Biochemist: The target is a DUF4469 domain-containing protein from Bacteroidia: MAISQNPLTGKMSGTVGNFVTSTHRGQNIVRSKAFNPKDANSEAQQKHRNLFRMLSEEYVSLASVVKNGFPARPRVQTPYNAFMAINIPNAVDKSGSVPVIDYSKMVISKGSLVRVNLLGAELSVEGVTIRYQPQSHIPGASEDDEVVAVLKTQEGAVYVASKLRGSAEADEFLIAFPDASAERVLYAYLLVLSADRNSVSQSVYVSVT

The starting antibody Fv, with its heavy chain (HC) and light chain (LC) each numbered sequentially, is: VH: QVQLQESGPGLVAPSQSLSITCTVSGFSLTDYSVNWVRQPPGKGLEWLGMIDDEGETVYNSALKSRLSISKDNSKSQVFLKMNSLHTDDTARYYCARQGFKGFDYWGQGTTVTVSS VL: DIVLTQSPASLSASVGETVTITCRASGNVENLFAWYQQKQGKSPQLLVYYANMLEDGVPSRFSGSGSGTQYSLKINSLQPDDFGSYYCQHSYMTITFGGGTKLEIK

Folding the sequences together gives this model.
């Protein structure tokens, strides 16, 4: 059974009317001073904050998967911290005026567990079929490992499917999504989790053709 | 609504033990870490330790020998125990949820006074 | 453990002024850095996370910056509601708060 959709409730009520102080608008003179605040919004600082926002939004959409993607992190750090640390330096193209995520370089899990070998991915009217080799014969691989596929559409819907690594020499996922708009795949990834969740593979970007 | 509420003894004698309960609602303890922070009167914040979604703990190294954090996921409760109290342990004790941004929700805190 | 040295310990400023609070870490904390505001008699509230990201509902006159061992919080055009105490925090290998800055109305 596929898990489709970001499970985060998202809104953690961080907007507890607290920090919003604009209720002091009783006076014309004060309004003039607050009307034109100087800030540290240099072009570089603004571009940097936009980059963090873009990656933070990707984390939120993928959190149901990414929460297990970085088990080697220090305990006081969150999976979000690990996701940001690996992706800010490596998965973002800053050359233009607007930063852009290079999804082929984005990582949603990191570790040394034996990964699967991607064989290919093809669109059909039903969705995307992703083919791979489980590689169960490689030392360190277990048939009880879980292979996970993640696909996000251009519209922002996230589809997750999983199965045991098993012992087959080749295996596949069909990630079905409605309306045969498969040409609108934004990205897909494969990753492997150990049964006890103490180990993961580094995620593999899936190019869909 | 996410809420945390601390419940503690108020007044405790030196050399005794402190027990504080943090009762949470609006989220699952299997999804979030909870941290303990204290603030002596007129002073700053001091992190005491945390328990993560899997039940693993990390403690402030200076206090580690006297602290124990545990939880009961089914009751939505996190427990702080501190042994061998001194008057210097007089403080307001908070629990706080660690969201992906940081300590995004805090309890109101409970004041513990350590006095003869 | 990485120690945070926050300065100044106290600061008096007028409404409309711009202030900067600094925090120095004794080692690189890799932007695992946050700022909290605590108003008199209230619990702390998250203000800035990951060094420079504003929490929802925080006015844009607040900004966090820095990397490595040096971090700062800037408040442009102070409002009456901005007075209170501010704490920096890192979450690198353990969690540590800075000593705090008490921002008072002049």
């Amino acid at each position: 059974m596929a898990i489709s959709q970001n499970p985060l409730t998202g809104k953690m009520s961080g907007t507890v009317g607290n920090f919003v102080t604009s209720t002091h608008r009783g006076q014309n003179i004060v309004r003039s001073k607050a009307f034109n605040p100087k800030d540290a919004n240099s072009e570089a600082q603004q571009k940097h904050r936009n980059l963090f926002r873009m990656l933070s939004e990707e984390y939120v959409s993928l959190a149901s998967v990414v929460k297990n993607g970085f088990p080697a992190r220090p305990r006081v750090q969150t999976p979000y911290n690990a996701f940001m640390a690996i992706n800010i330096p490596n998965a973002v193209d800053k050359s233009g005026s607007v930063p852009v995520i290079d999804y082929s370089k984005m990582v949603i899990s990191k570790g040394s567990l034996v990964r699967v070998n991607l064989l290919g991915a093809e669109l059909s009217v039903e969705g995307v079929t992703i083919r791979y080799q489980p590689q169960s014969h490689i030392p360190g691989a277990s048939e009880d490992d879980e292979v996970v596929a993640v696909l996000k559409t251009q519209e922002g819907a996230v589809y997750v499917a999983s199965k045991l690594r098993g012992s087959a020499e080749a295996d596949e996922f069909l990630i079905a999504f409605p309306d045969a708009s498969a040409e609108r795949v934004l990205y897909a990834y494969l990753l492997v989790l150990s049964a006890d969740r103490n180990s993961v593979s580094q995620s593999v970007y899936v190019s869909v053709t | 609504q996410v809420q945390l509420q601390e419940s503690g003894p108020g007044l405790v004698a030196p050399s005794q033990s402190l027990s504080i309960t943090c009762t949470v609602s609006g989220f699952s303890l299997t999804d979030y870490s909870v941290n303990w922070v204290r603030q002596p009167p007129g002073k700053g914040l001091e992190w005491l330790g945390m328990i993560d979604d899997e039940g693993e703990t990390v403690y402030n190294s200076a206090l580690k020998s006297r602290l124990s954090i545990s939880k009961d996921n089914s009751k939505s409760q996190v427990f702080l125990k501190m042994n061998s109290l001194h008057t210097d342990d007089t403080a307001r004790y908070y629990c706080a949820r660690q969201g992906f941004k940081g300590f995004d929700y805090w309890g109101q805190g409970t004041t513990v006074t350590v006095s003869s | 453990d990485i120690v945070l040295t926050q300065s100044p310990a106290s600061l008096s400023a007028s409404v409309g002024e711009t202030v900067t609070i600094t925090c120095r870490a004794s080692g690189n904390v890799e932007n695992l850095f946050a700022w909290y505001q605590q108003k008199q008699g209230k619990s702390p509230q998250l203000l800035v996370y990951y060094a420079n990201m504003l929490e929802d509902g925080v006015p844009s006159r607040f900004s966090g910056s820095g990397s490595g061992t040096q971090y700062s919080l800037k408040i442009n055009s102070l409002q009456p509601d901005d007075f209170g105490s501010y704490y920096c925090q890192h979450s690198y290998m353990t969690i540590t708060f800075g000593g705090g800055t008490k921002l008072e109305i002049k």

Structural biologist: All structures and outcomes here are a model's predictions, plausible but unconfirmed by measurement.

Biochemist: What happens with tyrosine in place of HC Phe100, histidine in place of LC Tyr92 and serine in place of LC Thr94?

Structural biologist: This mutant is predicted to bind better and becomes the reference. In CDR-H3, Tyr100 keeps phenylalanine's contacts with target Tyr59 and Tyr80 and adds Val60 as the binder repositions. In CDR-L3, His92 preserves a backbone hydrogen bond to target Gln77, and Ser94, like threonine, only grazes target Val76. The longer aromatic side chain may help, but no edit is isolated.

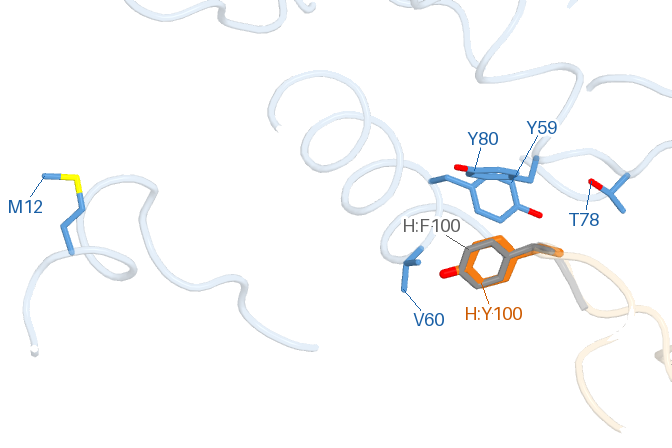
Tyrosine in place of HC Phe100 near target Tyr59, Val60 and Tyr80, with the old side chain gray, the new orange and target residues blue. In every panel, a dashed line is a polar contact in that particular model; only those that persist from model to model count as bonds in the text.

Biochemist: And arginine in place of LC Asn52?

Structural biologist: It comes out ahead in the prediction and is carried forward. Both residues lie against target Phe52 from CDR-L2, and HC Tyr100 loses target Val60, so the contacts don't explain the gain. Arginine's longer side chain may cover the ring better.

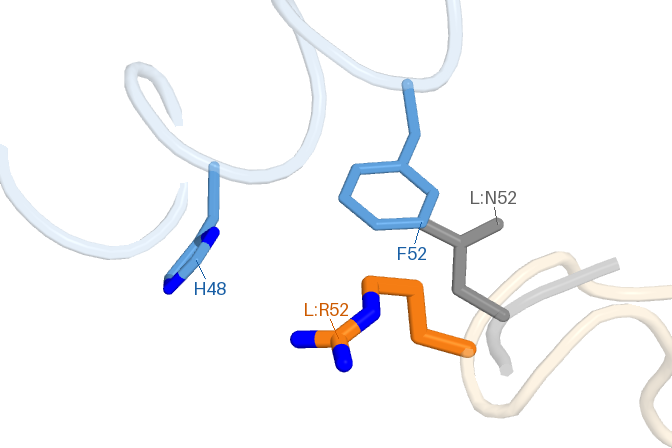
Arginine in place of LC Asn52, with target His48 and Phe52.

Biochemist: What about lysine in place of both HC Arg97 and HC Tyr100, with tyrosine in place of LC Leu54?

Structural biologist: That combination is predicted to diminish binding, so the reference stays. Lys100 keeps target Tyr80 but loses Tyr59, and neither residue at HC 97 makes lasting contact. LC Tyr54 reaches target Gln45 and His48, but the binder moves, separating HC Met50 from target Arg75 and HC Gln98 from target Thr78. The new contacts apparently don't compensate.

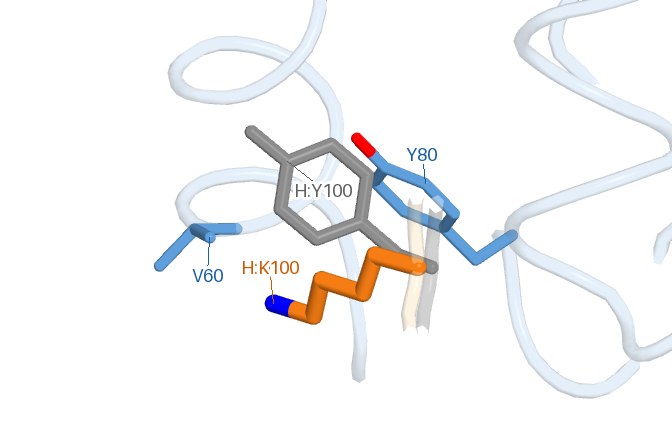
Lysine in place of HC Tyr100 near target Val60 and Tyr80, with the old binder laid onto the new pose.

Biochemist: Suppose we have threonine in place of HC Met50, tyrosine in place of LC Met53 and phenylalanine in place of LC Ser94?

Structural biologist: This mutant is far less likely to bind, by the model, and is dropped. It has no reliable placement, so its contacts are unknown. In the reference, HC Met50 touches target Arg75 and Val76, and LC Met53 touches target Phe52 and Arg53. Replacing both flexible methionines with stiffer residues could disturb both patches.

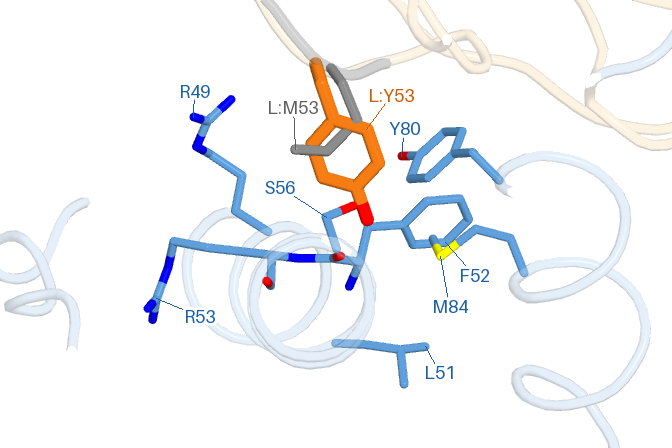
Tyrosine in place of LC Met53 near target Phe52 and Arg53, with the mutant laid onto the earlier pose.

Biochemist: How about tyrosine in place of HC Glu56, leucine in place of HC Tyr100 and asparagine in place of LC Asp56?

Structural biologist: It is far inferior by the score, and the reference stands. HC Tyr56 still meets target Arg75, without glutamate's complementary charge. Leu100 keeps target Tyr80 and gains a backbone hydrogen bond to Asn81, but loses Tyr59. LC 56 stays out of steady contact. HC Met50 and Gln98 again lose target Arg75 and Thr78, suggesting that a ring at HC 100 helps seat the binder.

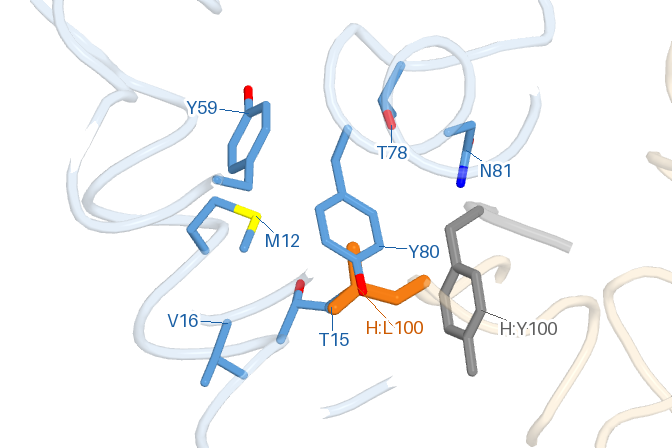
Leucine in place of HC Tyr100, with target Tyr59, Tyr80 and Asn81.

Biochemist: What of tyrosine in place of LC Asn31, isoleucine in place of LC Tyr50 and methionine in place of LC Arg52?

Structural biologist: Together they are predicted to boost binding, making this the reference. In CDR-L1, asparagine merely brushed target Phe52, whereas Tyr31 rests against both Phe52 and Ile88. Ile50 retains target Phe52, Tyr80 and Met84, while Met52 adds target His48 and Arg49 to its Phe52 contact. LC Leu32 also gains target Ala85. Fuller hydrophobic coverage of these helices is a plausible shared cause.

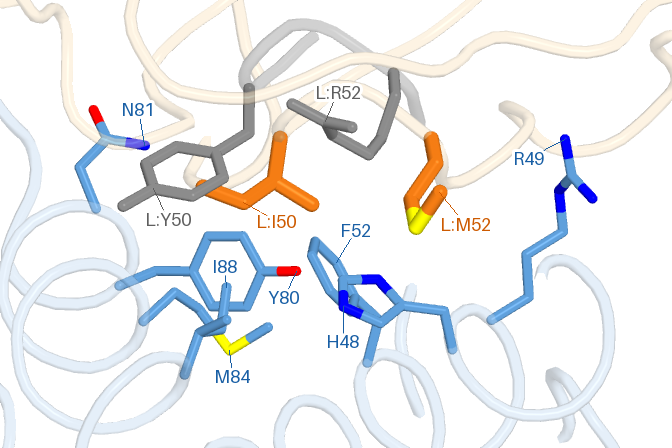
Isoleucine in place of LC Tyr50 and methionine in place of LC Arg52, with target His48, Arg49, Phe52, Tyr80 and Met84.

Biochemist: And tyrosine in place of HC Val58, leucine in place of LC Tyr31 and lysine in place of LC Tyr49?

Structural biologist: The mutant comes out far behind in the prediction and is set aside. HC Tyr58 trades target Val76 for Arg75, and LC Leu31 keeps target Ile88 but loses Phe52. In the framework, LC Lys49 hardly reaches target Tyr80, which tyrosine lay against. Losing these nonpolar contacts probably outweighs a new salt bridge between HC Asp53 and target Arg75.

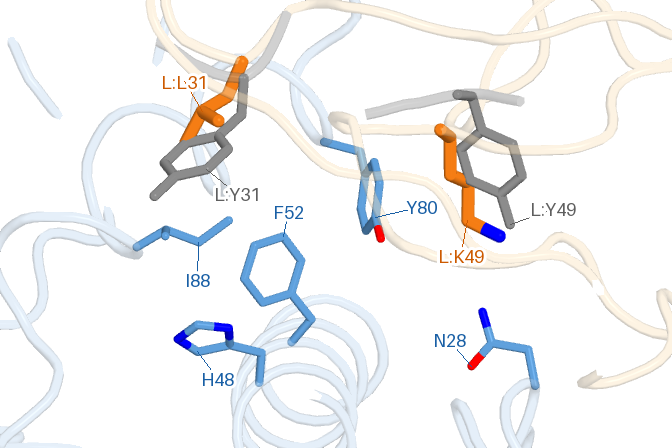
Leucine in place of LC Tyr31 and lysine in place of LC Tyr49, with target Phe52, Tyr80 and Ile88.

Biochemist: What does aspartate in place of HC Glu54 do?

Structural biologist: Predicted binding is about the same, so the reference keeps glutamate. The shorter CDR-H2 side chain gives up a salt bridge to target Arg75. That bridge seems dispensable, perhaps because other acidic residues lie nearby.

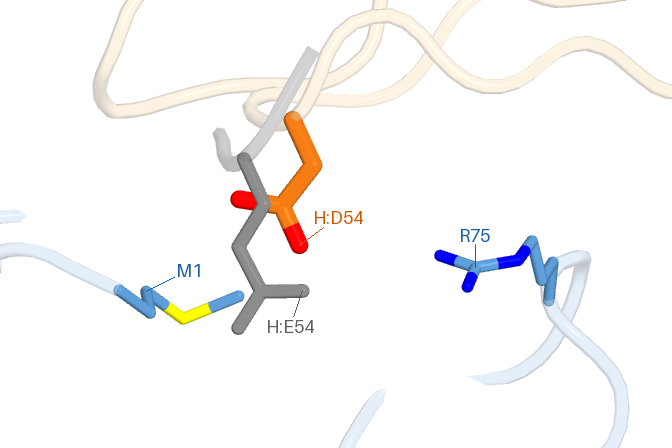
Aspartate in place of HC Glu54, with target Arg75.

Biochemist: And arginine in place of LC Ser94?

Structural biologist: It comes out level in the prediction and isn't kept. The binder adjusts, yet arginine, like serine, only skims target Val76. This position seems peripheral enough to accept added bulk and charge.

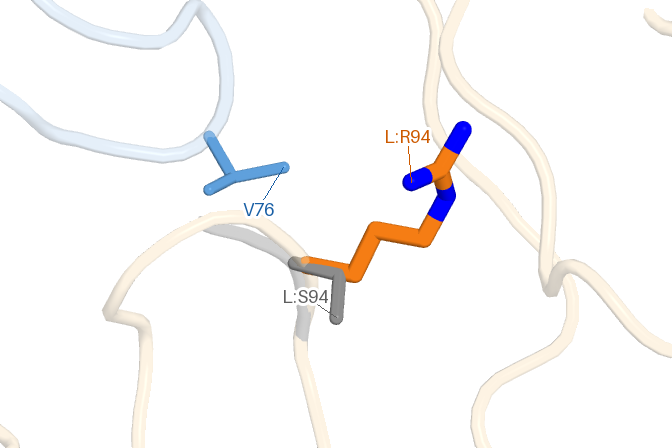
Arginine in place of LC Ser94, with target Val76.

Biochemist: What about phenylalanine in place of HC Glu56, lysine in place of HC Val58 and valine in place of LC Ile50?

Structural biologist: By the score, it roughly ties the reference, which stays. HC Phe56 and Lys58 keep target Arg75 and Val76 respectively, though HC Met50 loses Arg75. The smaller LC Val50 holds target Tyr80 and Met84 but not Phe52. So a negative charge at HC 56 doesn't look essential.

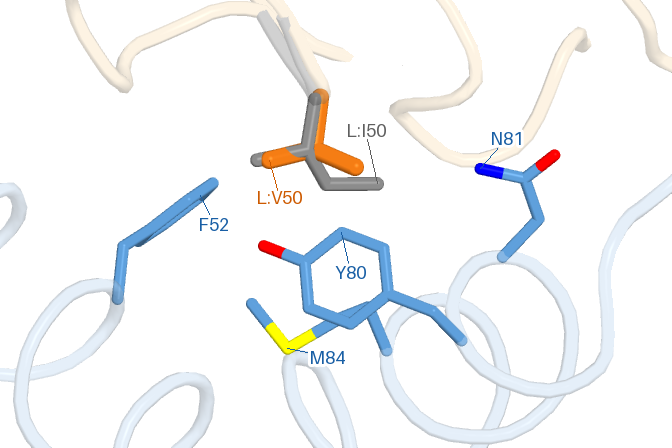
Valine in place of LC Ile50 near target Phe52, Tyr80 and Met84, with the old binder laid onto the new pose.

Biochemist: Suppose we have aspartate in place of HC Met50, methionine in place of LC His92 and phenylalanine in place of LC Ser94?

Structural biologist: This one is predicted to bind worse and is dropped. Asp50 largely gives up methionine's contacts with target Arg75 and Val76, and HC Gln98 loses its hydrogen bond to Val76's backbone. LC Met92 keeps the backbone bond to target Gln77, and LC Phe94 stays marginal. A short, charged residue beside valine may be the problem, though LC Phe94 appears in both mutants lacking HC Met50.

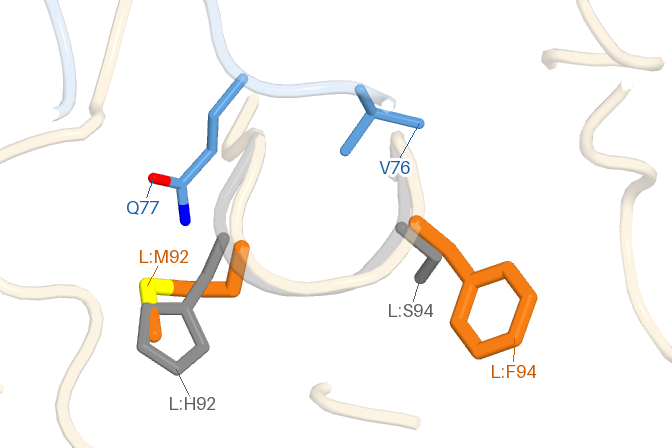
Methionine in place of LC His92 and phenylalanine in place of LC Ser94 near target Val76 and Gln77, with the old binder laid onto the new pose.

Biochemist: How does valine in place of LC Met52 fare?

Structural biologist: It is about as likely to bind, by the model, and methionine stays. Valine keeps target Arg49 and Phe52 but misses His48, while HC Tyr100 loses target Tyr59. Neither lost contact appears decisive.

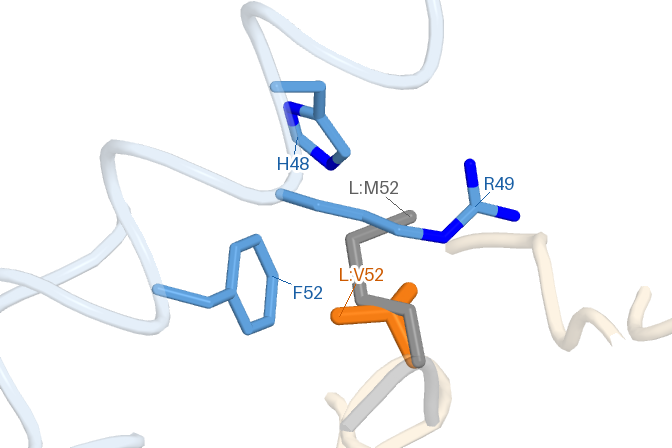
Valine in place of LC Met52, with target His48, Arg49 and Phe52.

Biochemist: And leucine in place of HC Glu56, tyrosine in place of HC Gln98 and isoleucine in place of LC Tyr31?

Structural biologist: The mutant is inferior by the score, leaving the reference unchanged. HC Leu56 still touches target Arg75, and LC Ile31 keeps target Phe52 and Ile88. In CDR-H3, Tyr98 retains target Thr78 but lacks glutamine's hydrogen bond to the target's Val76 backbone. That loss is a reasonable suspect.

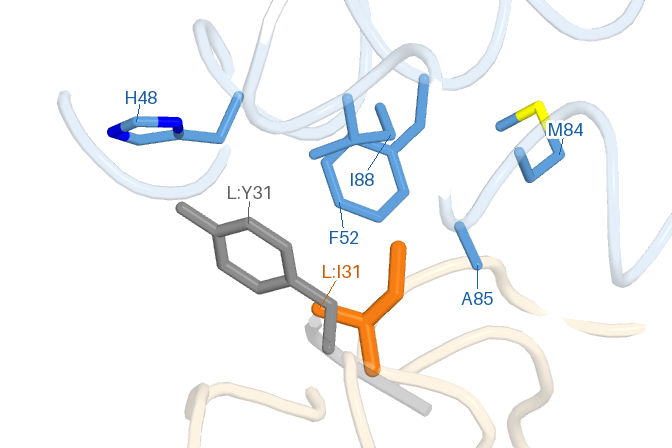
Isoleucine in place of LC Tyr31, with target Phe52 and Ile88.

Biochemist: What happens with asparagine in place of HC Tyr32, tryptophan in place of HC Gln98 and glycine in place of LC Ser94?

Structural biologist: They are predicted to diminish binding and aren't kept. HC 32 has no lasting target contact either way, and LC 94 remains peripheral. Trp98 loses the hydrogen bond and only brushes target Val76, Thr78 and Asn81, while HC Tyr100 loses target Tyr59. Glutamine's slender amide probably suits this loop better than a bulky ring.

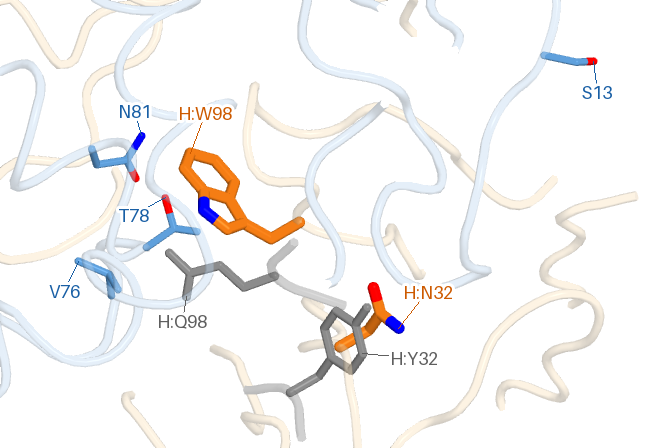
Tryptophan in place of HC Gln98 and asparagine in place of HC Tyr32, with target Val76, Thr78 and Asn81.

Biochemist: Which design is best overall?

Structural biologist: The one carrying HC Tyr100 and LC Tyr31, Ile50, Met52, His92 and Ser94, predicted with a confident interface to bind far better than the start: VH: QVQLQESGPGLVAPSQSLSITCTVSGFSLTDYSVNWVRQPPGKGLEWLGMIDDEGETVYNSALKSRLSISKDNSKSQVFLKMNSLHTDDTARYYCARQGYKGFDYWGQGTTVTVSS VL: DIVLTQSPASLSASVGETVTITCRASGNVEYLFAWYQQKQGKSPQLLVYIAMMLEDGVPSRFSGSGSGTQYSLKINSLQPDDFGSYYCQHSHMSITFGGGTKLEIK

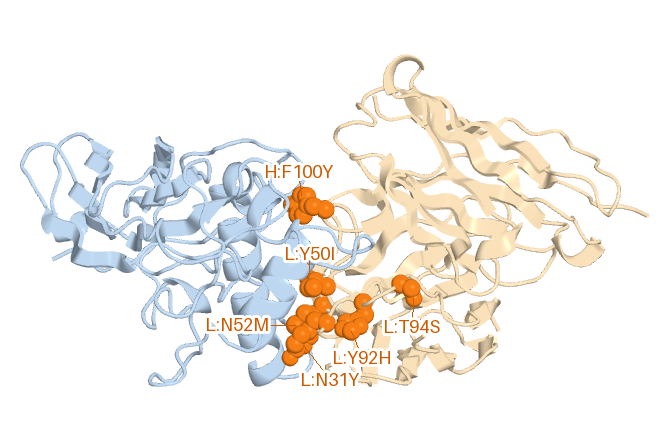
The final complex, with the target pale blue, the binder pale orange and side chains differing from the start as orange spheres.

Biochemist: So what does this target want from a binder?

Structural biologist: The predictions favor covering two patches. On the helices, target Phe52, Tyr80, Met84 and Ile88 suit aromatic or hydrophobic partners at LC 31, 49, 50, 52 and 53, with a ring at HC 100 beside target Tyr59 and Tyr80.

On the loop, they favor HC Trp47, Met50 and Val58 and LC Ile95 around target Val76, HC Gln98 hydrogen-bonding to its backbone, and LC 92 making a backbone bond to target Gln77. Acidic CDR-H2 residues complement target Arg75, though HC 54 and 56 allow some variation.

They disfavor short polar residues at HC 50, bulky rings at HC 98, lysine or leucine at HC 100 and lysine at LC 49. Each appears only alongside other edits, so those warnings remain inferences.